# Shaping a nanobody against a Microviridae peptidase

The starting design is a nanobody (VHH) that sits on the N-terminal region of a peptidase from unclassified Microviridae, using both its framework and its binding loops, the CDRs. Every structure here is a computed model, and every binding outcome is a prediction rather than a measurement.

Target sequence: MYIPKWFTLEELIRTDSTSQENNIPSWDCIVRLMALCRYVLDPIREKYGKPIIVTSGYRSRFLNELVGGVSTSQHRSGLAADLRCDDPKALFDLISESDLPFDQLIYYQKRKFVHVSYSPTYRHSVIIRPD

Starting binder sequence: EVQLQASGGGFVQPGGSLRLSCAASGYTISTLLTGWFRQAPGKEREFVSAIFGSSSSITYYADSVKGRFTISRDNSKNTVYLQMNSLRAEDTATYYCAPLLVAGSGNSADGFDYWGQGTQVTVSS

Structure prediction before any mutation:
């Protein structure tokens, strides 16, 4: 199993929206989070060269419903993370222009964060949301 | 300045037991995930068990060790343990402990080698 260089499992499963006991990943989700770090998050952090904050990683079914996520959210499977940093647009551009194997990349303009995911059949899907 | 020292390995007959210890310094085990991994000669390093949680212990096990291995910790000693029962020849490996932490989201230098020296476990009939 890959050991992340720049991110910890704790920050990828942490939540301020409910108690931690309501957001406990299965081992399969942990393995997927580590793959996300290996192929996407660690390379992104190295390219960006500055702090990146994970605001949401794994979401249990309960947490996902609580925060208004869609039922098919990749966060539920340990495939995705929401990222904030000092320049979210620059981070988004860096990722969107890269050869990194991201599955989905979304920039939320008003909310000032980046959503990124990984799966073995990655699509390189790039979306900009005005919200 | 994170350091983990794995110990307690040895030679044991099939069906026997061993208890491994992982003494940690430079971080607090109650706030981070600590894992046990193993590597047999000519094989990739594989996950064995992990413990996590600040208020209650959450434990994970590889399918190959469920029911035979028990992970625990003593927060007052900043130490994680792996109790290995019903040992089999296939459990023969070098065992390592490692935290799943690195300079968290965007802070400070990283490059510390988590794997350390490990401790040898040999199960032979």
């Amino acid at each position: 199993m890959y050991i992340p260089k720049w991110f910890t499992l704790e920050e990828l499963i942490r939540t301020d929206s409910t108690s931690q006991e309501n957001n406990i990943p299965s081992w399969d989700c942990i393995v997927r989070l580590m793959a996300l770090c290996r192929y996407v998050l660690d390379p992104i952090r190295e390219k960006y060269g500055k702090p990146i904050i994970v605001t949401s990683g794994y979401r249990s079914r309960f947490l996902n419903e609580l925060v208004g996520g869609v039922s098919t959210s990749q966060h539920r499977s340990g495939l995705a993370a929401d990222l904030r940093c000092d320049d979210p647009k620059a981070l988004f551009d860096l990722i969107s222009e890269s050869d990194l194997p991201f599955d989905q990349l979304i920039y939320y303009q008003k909310r000032k964060f980046v959503h990124v995911s990984y799966s073995p059949t990655y699509r390189h899907s790039v979306i900009i949301r005005p919200d | 300045e994170v350091q983990l020292q794995a110990s307690g390995g040895g030679f044991v007959q099939p069906g026997g037991s061993l208890r491994l210890s992982c003494a940690a310094s430079g971080y607090t085990i109650s706030t981070l995930l600590t894992g046990w991994f193993r590597q047999a000669p000519g094989k990739e390093r594989e996950f064995v068990s992990a413990i996590f949680g600040s208020s209650s212990s959450i434990t994970y096990y590889a399918d190959s060790v469920k029911g035979r291995f028990t992970i625990s910790r003593d927060n007052s000693k900043n130490t994680v343990y792996l109790q290995m029962n019903s040992l089999r020849a296939e459990d023969t490996a070098t065992y390592y402990c490692a935290p799943l932490l690195v300079a968290g989201s965007g802070n400070s230098a990283d490059g510390f080698d988590y794997w350390g020296q490990g401790t040898q476990v040999t199960v032979s009939s």

Numbering runs sequentially along each chain, without an antibody scheme. In the binder's framework, Phe37 rests on target Met1 and Ile3, Trp115 on Ile3, and Phe47 on Trp27. Binder Tyr60 meets target Ile30 and hydrogen-bonds to the Pro25 backbone. In CDR2, Phe52 lies against target Glu10 and Ile13, and Ile58 against Ile24. In CDR3, Leu100 and Leu101 meet target Leu9 and Thr8, respectively.

Each candidate is built from and compared with the current lead, initially this design.

## CDR3 and the surface around target Leu9

p.Val102Glu + p.Gly106Leu on the binder: predicted binding is down against the current lead. In CDR3, Val102 originally grazes target Pro4, Lys5, Phe7 and Thr8, while Gly106 skims Pro51 and Ile52. The candidate has no reliable pose, so any penalty from the added charge or bulk is conjecture.

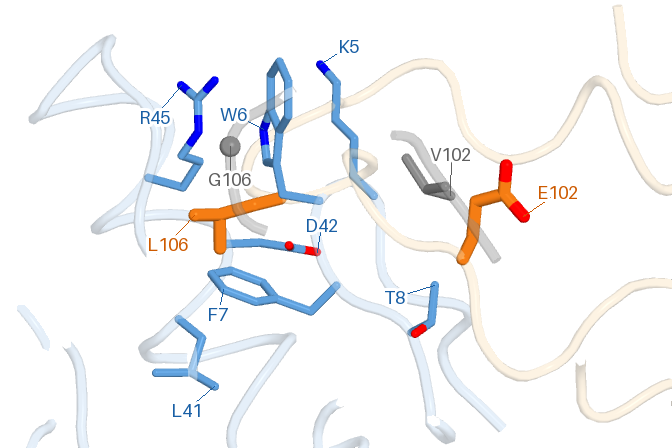
p.Val102Glu + p.Gly106Leu overlaid on the earlier pose near target Lys5, Phe7 and Thr8, with old side chains gray, new ones orange and target residues blue. Here and below, any dashes link polar atoms that lie close in one sampled model; a bond that most other predictions lack is treated as absent in the text.

Put simply, p.Leu33Met + p.Phe52Tyr is predicted to make the binder stick less tightly. Beforehand, CDR1 Leu33 brushes target Leu9, and binder Phe52 covers Glu10 and Ile13. Tyrosine adds a hydroxyl that may be awkward to bury there, but the new placement is too uncertain to tell.

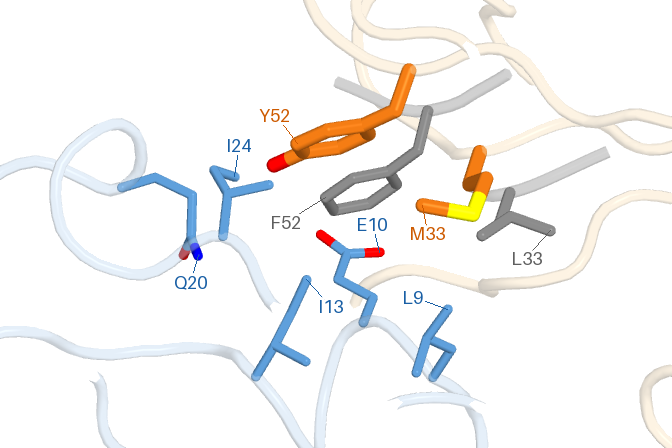
p.Leu33Met + p.Phe52Tyr with target Leu9, Glu10, Ile13, Gln20 and Ile24.

For p.Ser105Tyr + p.Ser108Met, modelled binding is on par with the current lead, which stays. In CDR3, Ser105 lightly touches target Trp6, Glu11 and Ile52, while Ser108 has no lasting contact. Neither larger replacement finds a steady partner. The pose shifts, bringing binder Ala50 onto target Trp27 and binder Val102 onto Met34, without net benefit.

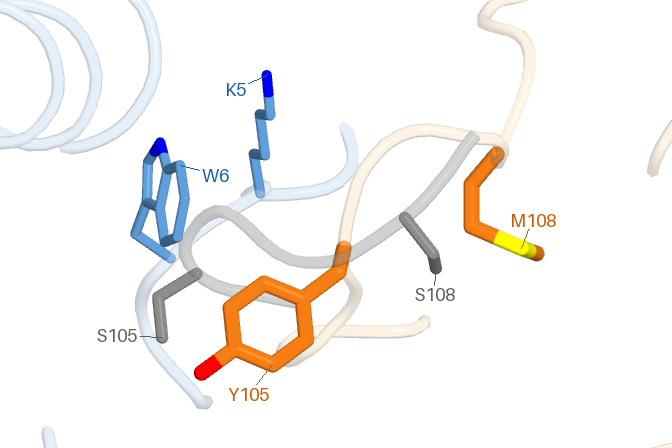
p.Ser105Tyr + p.Ser108Met near target Lys5 and Trp6, with the old binder overlaid on the new pose.

p.Leu33Met alone: predicted binding is flat, and the mutation is not kept. Flexible methionine replaces a leucine that only brushes target Leu9, and the resulting pose is uncertain. This result points to Tyr52 as the likelier liability in the earlier pair.

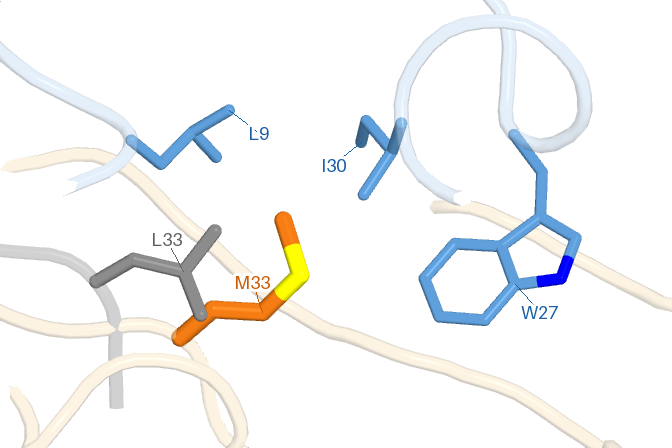
p.Leu33Met with target Leu9, Trp27 and Ile30.

p.Leu100Ile + p.Ser105Pro is expected to loosen the binder's hold. Binder Leu100 originally sits against target Leu9, whereas Ser105 is peripheral. Isoleucine branches closer to the backbone and proline restricts it, so either might distort CDR3, though no dependable pose shows how.

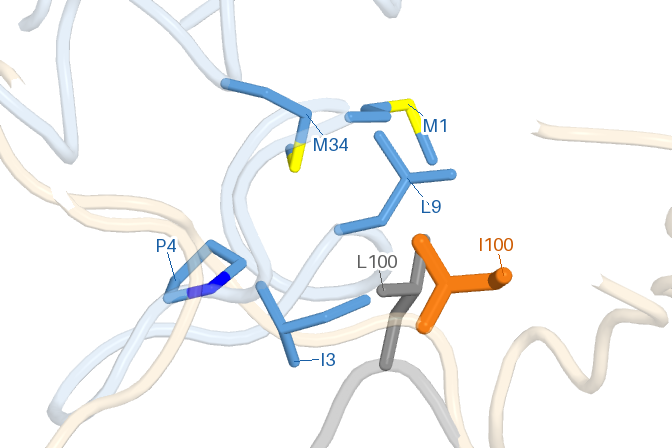
p.Leu100Ile overlaid on the earlier pose near target Met1, Ile3, Pro4, Leu9 and Met34.

For p.Val102Ile + p.Gly106Asp, computed binding is weaker than the current lead's. Both original CDR3 residues make only glancing contacts, and the candidate cannot be placed reliably. The contacts do not reveal whether the extra carbon or the new charge is responsible.

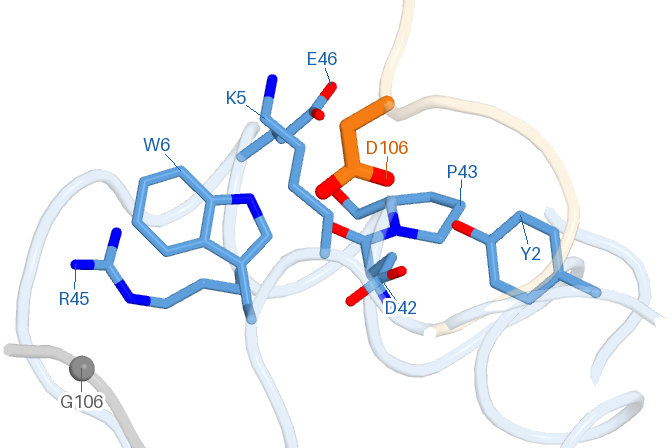
p.Gly106Asp overlaid on the earlier pose near target Lys5, Trp6, Asp42, Arg45 and Glu46.

p.Leu33Gln + p.Ser105Trp: predicted binding is down, leaving the starting design as the current lead. A polar amide replaces the leucine near target Leu9, and a large ring replaces the serine near target Trp6. Either could fit poorly, but the pose is unresolved.

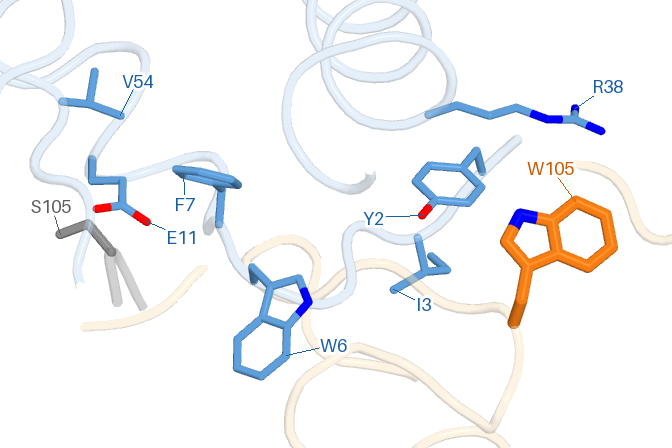
p.Ser105Trp overlaid on the earlier pose near target Trp6, Phe7, Glu11 and Val54.

## CDR2 and the first half of CDR3

p.Phe52Trp + p.Pro99Ala is predicted to make the binder stick far more tightly, and this candidate becomes the current lead. Where CDR2 Phe52 meets target Glu10 and Ile13, Trp52 spans Leu9, Ile13 and Ile24, a hydrophobic patch that plausibly suits its broader ring. In CDR3, Ala99 only grazes target Ile3, as proline does.

The pose also shifts. Binder Ala50 reaches target Trp27, binder Tyr60 meets Ser26, and the backbone of binder Val102 hydrogen-bonds to Thr8. The two mutations arrive together, so neither can take sole credit.

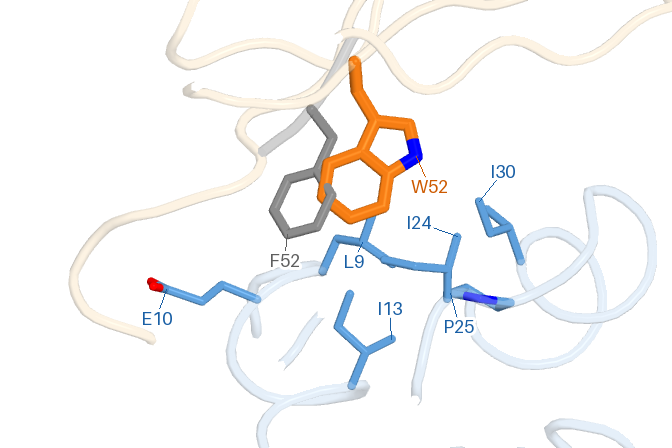
p.Phe52Trp with target Leu9, Glu10, Ile13 and Ile24.

For p.Ala103Tyr, modelled binding is stronger than the current lead's, and the mutation is carried forward. CDR3 Ala103 scarcely reaches target Thr8 and Glu10, whereas tyrosine lies against Glu10. Despite its charged tip, glutamate has a hydrocarbon stem that can support a ring. Binder Leu101 also gains contact with target Thr8 and a backbone-to-backbone hydrogen bond with Leu9, suggesting a better-seated loop.

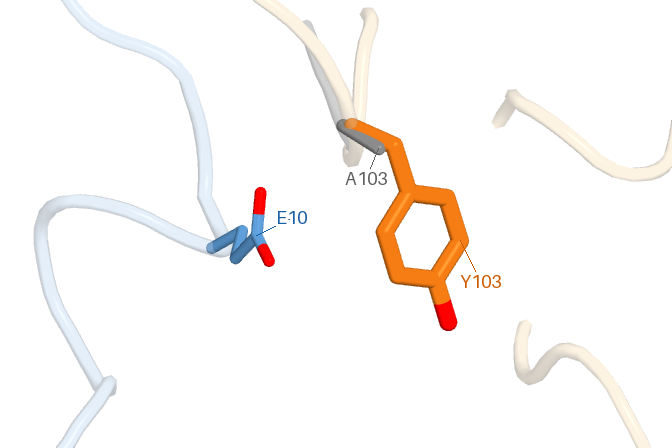
p.Ala103Tyr with target Glu10.

p.Ser55Glu + p.Ala99Pro: predicted binding is up, and both join the current lead. CDR2 position 55 has no steady target contact before or after. The restored Pro99 now presses on target Ile3, which alanine only grazes. Binder Leu100 gains target Pro4 and Leu9, and binder Phe112 pairs its backbone with that of Ile3. Proline may brace CDR3 in this pose, although an indirect contribution from Glu55 cannot be excluded.

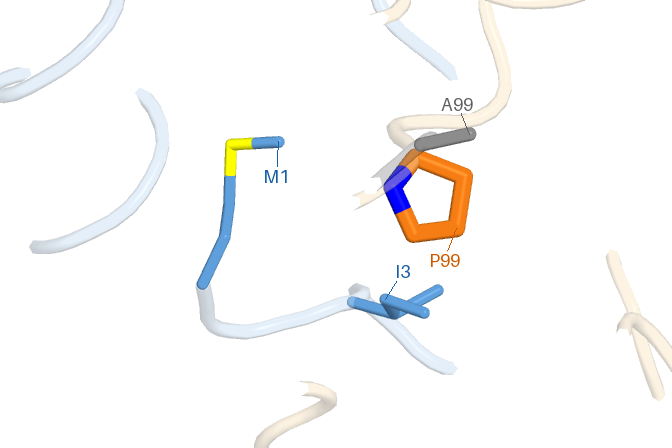
p.Ala99Pro with target Met1 and Ile3.

## CDR3 along the target's N-terminal strand

Put simply, p.Asn107Asp + p.Phe112Leu gives a far looser predicted grip. Binder Asn107's faint contact with target Lys5 disappears, even though aspartate offers a complementary charge. Leu112 keeps neither the packing nor the backbone hydrogen bond that Phe112 makes with target Ile3, and binder Leu100 leaves Pro4. The ring may help align the two backbones, but its effect is not isolated.

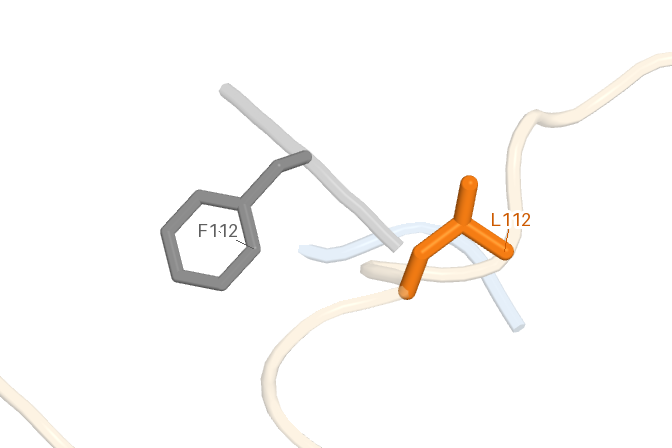
p.Phe112Leu with the old binder overlaid on the new pose and no target residue close enough to draw.

For p.Asn107Thr + p.Gly111Gln, computed binding is far weaker than the current lead's. Binder Asn107 and Gly111 both skim target Lys5, and the glycine also borders Tyr2 and Ile3. Glutamine could crowd this strand or disfavor a bend that glycine permits, but without a trustworthy pose the cause remains open.

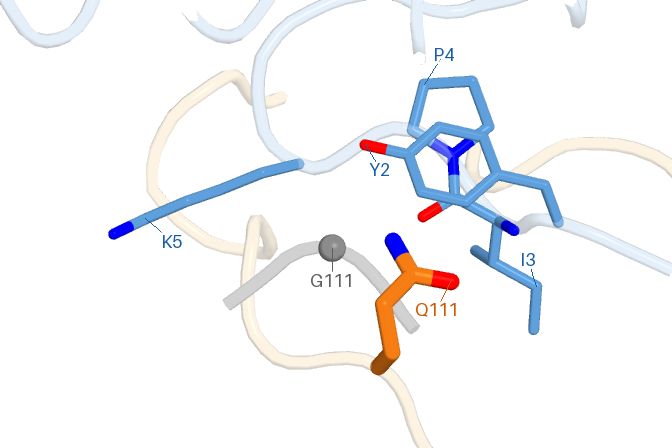
p.Gly111Gln overlaid on the earlier pose near target Tyr2, Ile3, Pro4 and Lys5.

## CDR3 across target Ile3 to Glu10

p.Leu101Ser: predicted binding is sharply down. Binder Leu101 rests on target Thr8 and bonds to the Leu9 backbone, while serine merely brushes Thr8 and loses the bond. Binder Trp52, Pro99 and Leu100 also lose target Leu9, Ile3 and Pro4, respectively. This single mutation suggests that one side chain's bulk can support contacts well beyond its own.

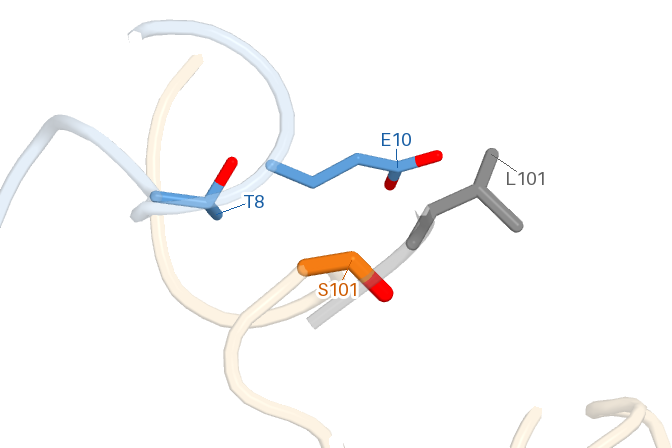
p.Leu101Ser near target Thr8 and Glu10, with the old binder overlaid on the new pose.

p.Val102Phe + p.Gly106Thr is expected to make the binder stick much less tightly. Phe102 keeps valine's hydrogen bond to target Thr8 and contact with Leu9, but loses its backbone bond with Glu10. Binder position 106 goes from grazing target Lys5 and Thr8 to grazing only Lys5. Binder Trp52, Pro99 and Leu100 lose the same contacts as in the previous candidate, so added bulk at either mutated site may unseat the loop.

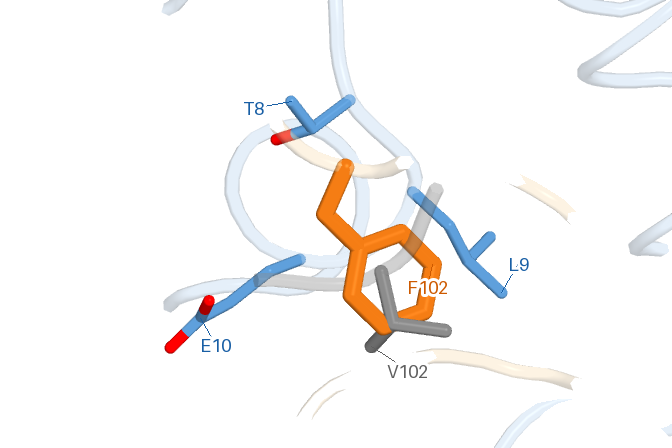
p.Val102Phe with target Thr8, Leu9 and Glu10.

For p.Leu101Lys + p.Phe112Tyr, modelled binding is weaker, and the current lead stands. Binder Lys101 keeps the backbone bond with target Leu9 but no longer rests on Thr8. Binder Tyr112 still covers target Ile3 but loses the backbone bond, and neighboring Asp113 loses its hydrogen bond to target Tyr2. Retaining a long chain and a ring appears to preserve only part of the fit.

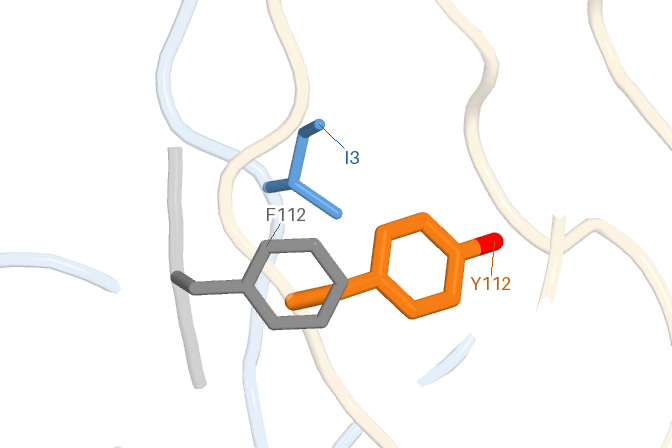
p.Phe112Tyr near target Ile3, with the old binder overlaid on the new pose.

## The whole interface

The best design overall carries p.Phe52Trp + p.Ser55Glu + p.Ala103Tyr, with position 99 back to its original proline. Its predicted binding is far stronger than the starting design's, and its interface is modelled with confidence.

Final binder sequence: EVQLQASGGGFVQPGGSLRLSCAASGYTISTLLTGWFRQAPGKEREFVSAIWGSESSITYYADSVKGRFTISRDNSKNTVYLQMNSLRAEDTATYYCAPLLVYGSGNSADGFDYWGQGTQVTVSS

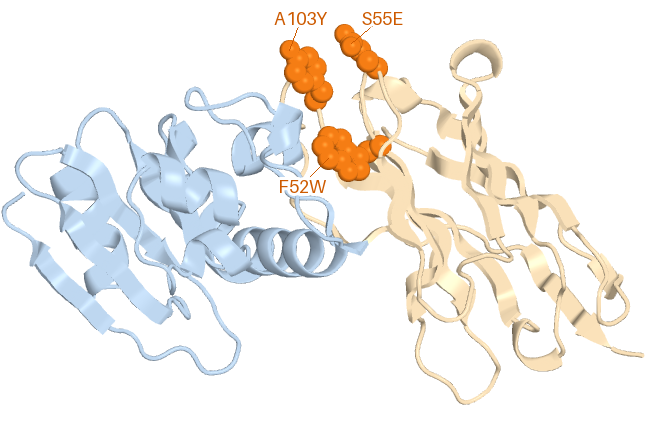
The final complex, with the target pale blue, the binder pale orange and side chains that differ from the start as orange spheres.

The predictions favor a binder that covers the target's hydrophobic surface with rings. Binder Trp52 spans target Leu9, Ile13 and Ile24, while framework Phe37, Phe47 and Tyr60 surround target Trp27. Binder Tyr103, lying on target Glu10, is the one gain traced to a single mutation.

They also favor a CDR3 that follows the target's backbone. Aliphatic Leu100, Leu101 and Val102 line the region around target Leu9, Pro99 and Phe112 hold target Ile3, and Tyr114 pairs with the backbone of target Met1. Binder Asp110 and Asp113 form salt bridges with target Lys5 and Arg38, although neither is tested by mutation and Asp110 also lies near the like-charged target Glu46.

The clearest change to avoid is shrinking binder Leu101 to serine. Paired mutations argue more tentatively against tyrosine at 52, replacing Val102, Asn107 or Phe112, and enlarging Gly106 or Gly111. Overall, the models favor added bulk where it meets a target surface and leaves the backbone hydrogen bonds intact.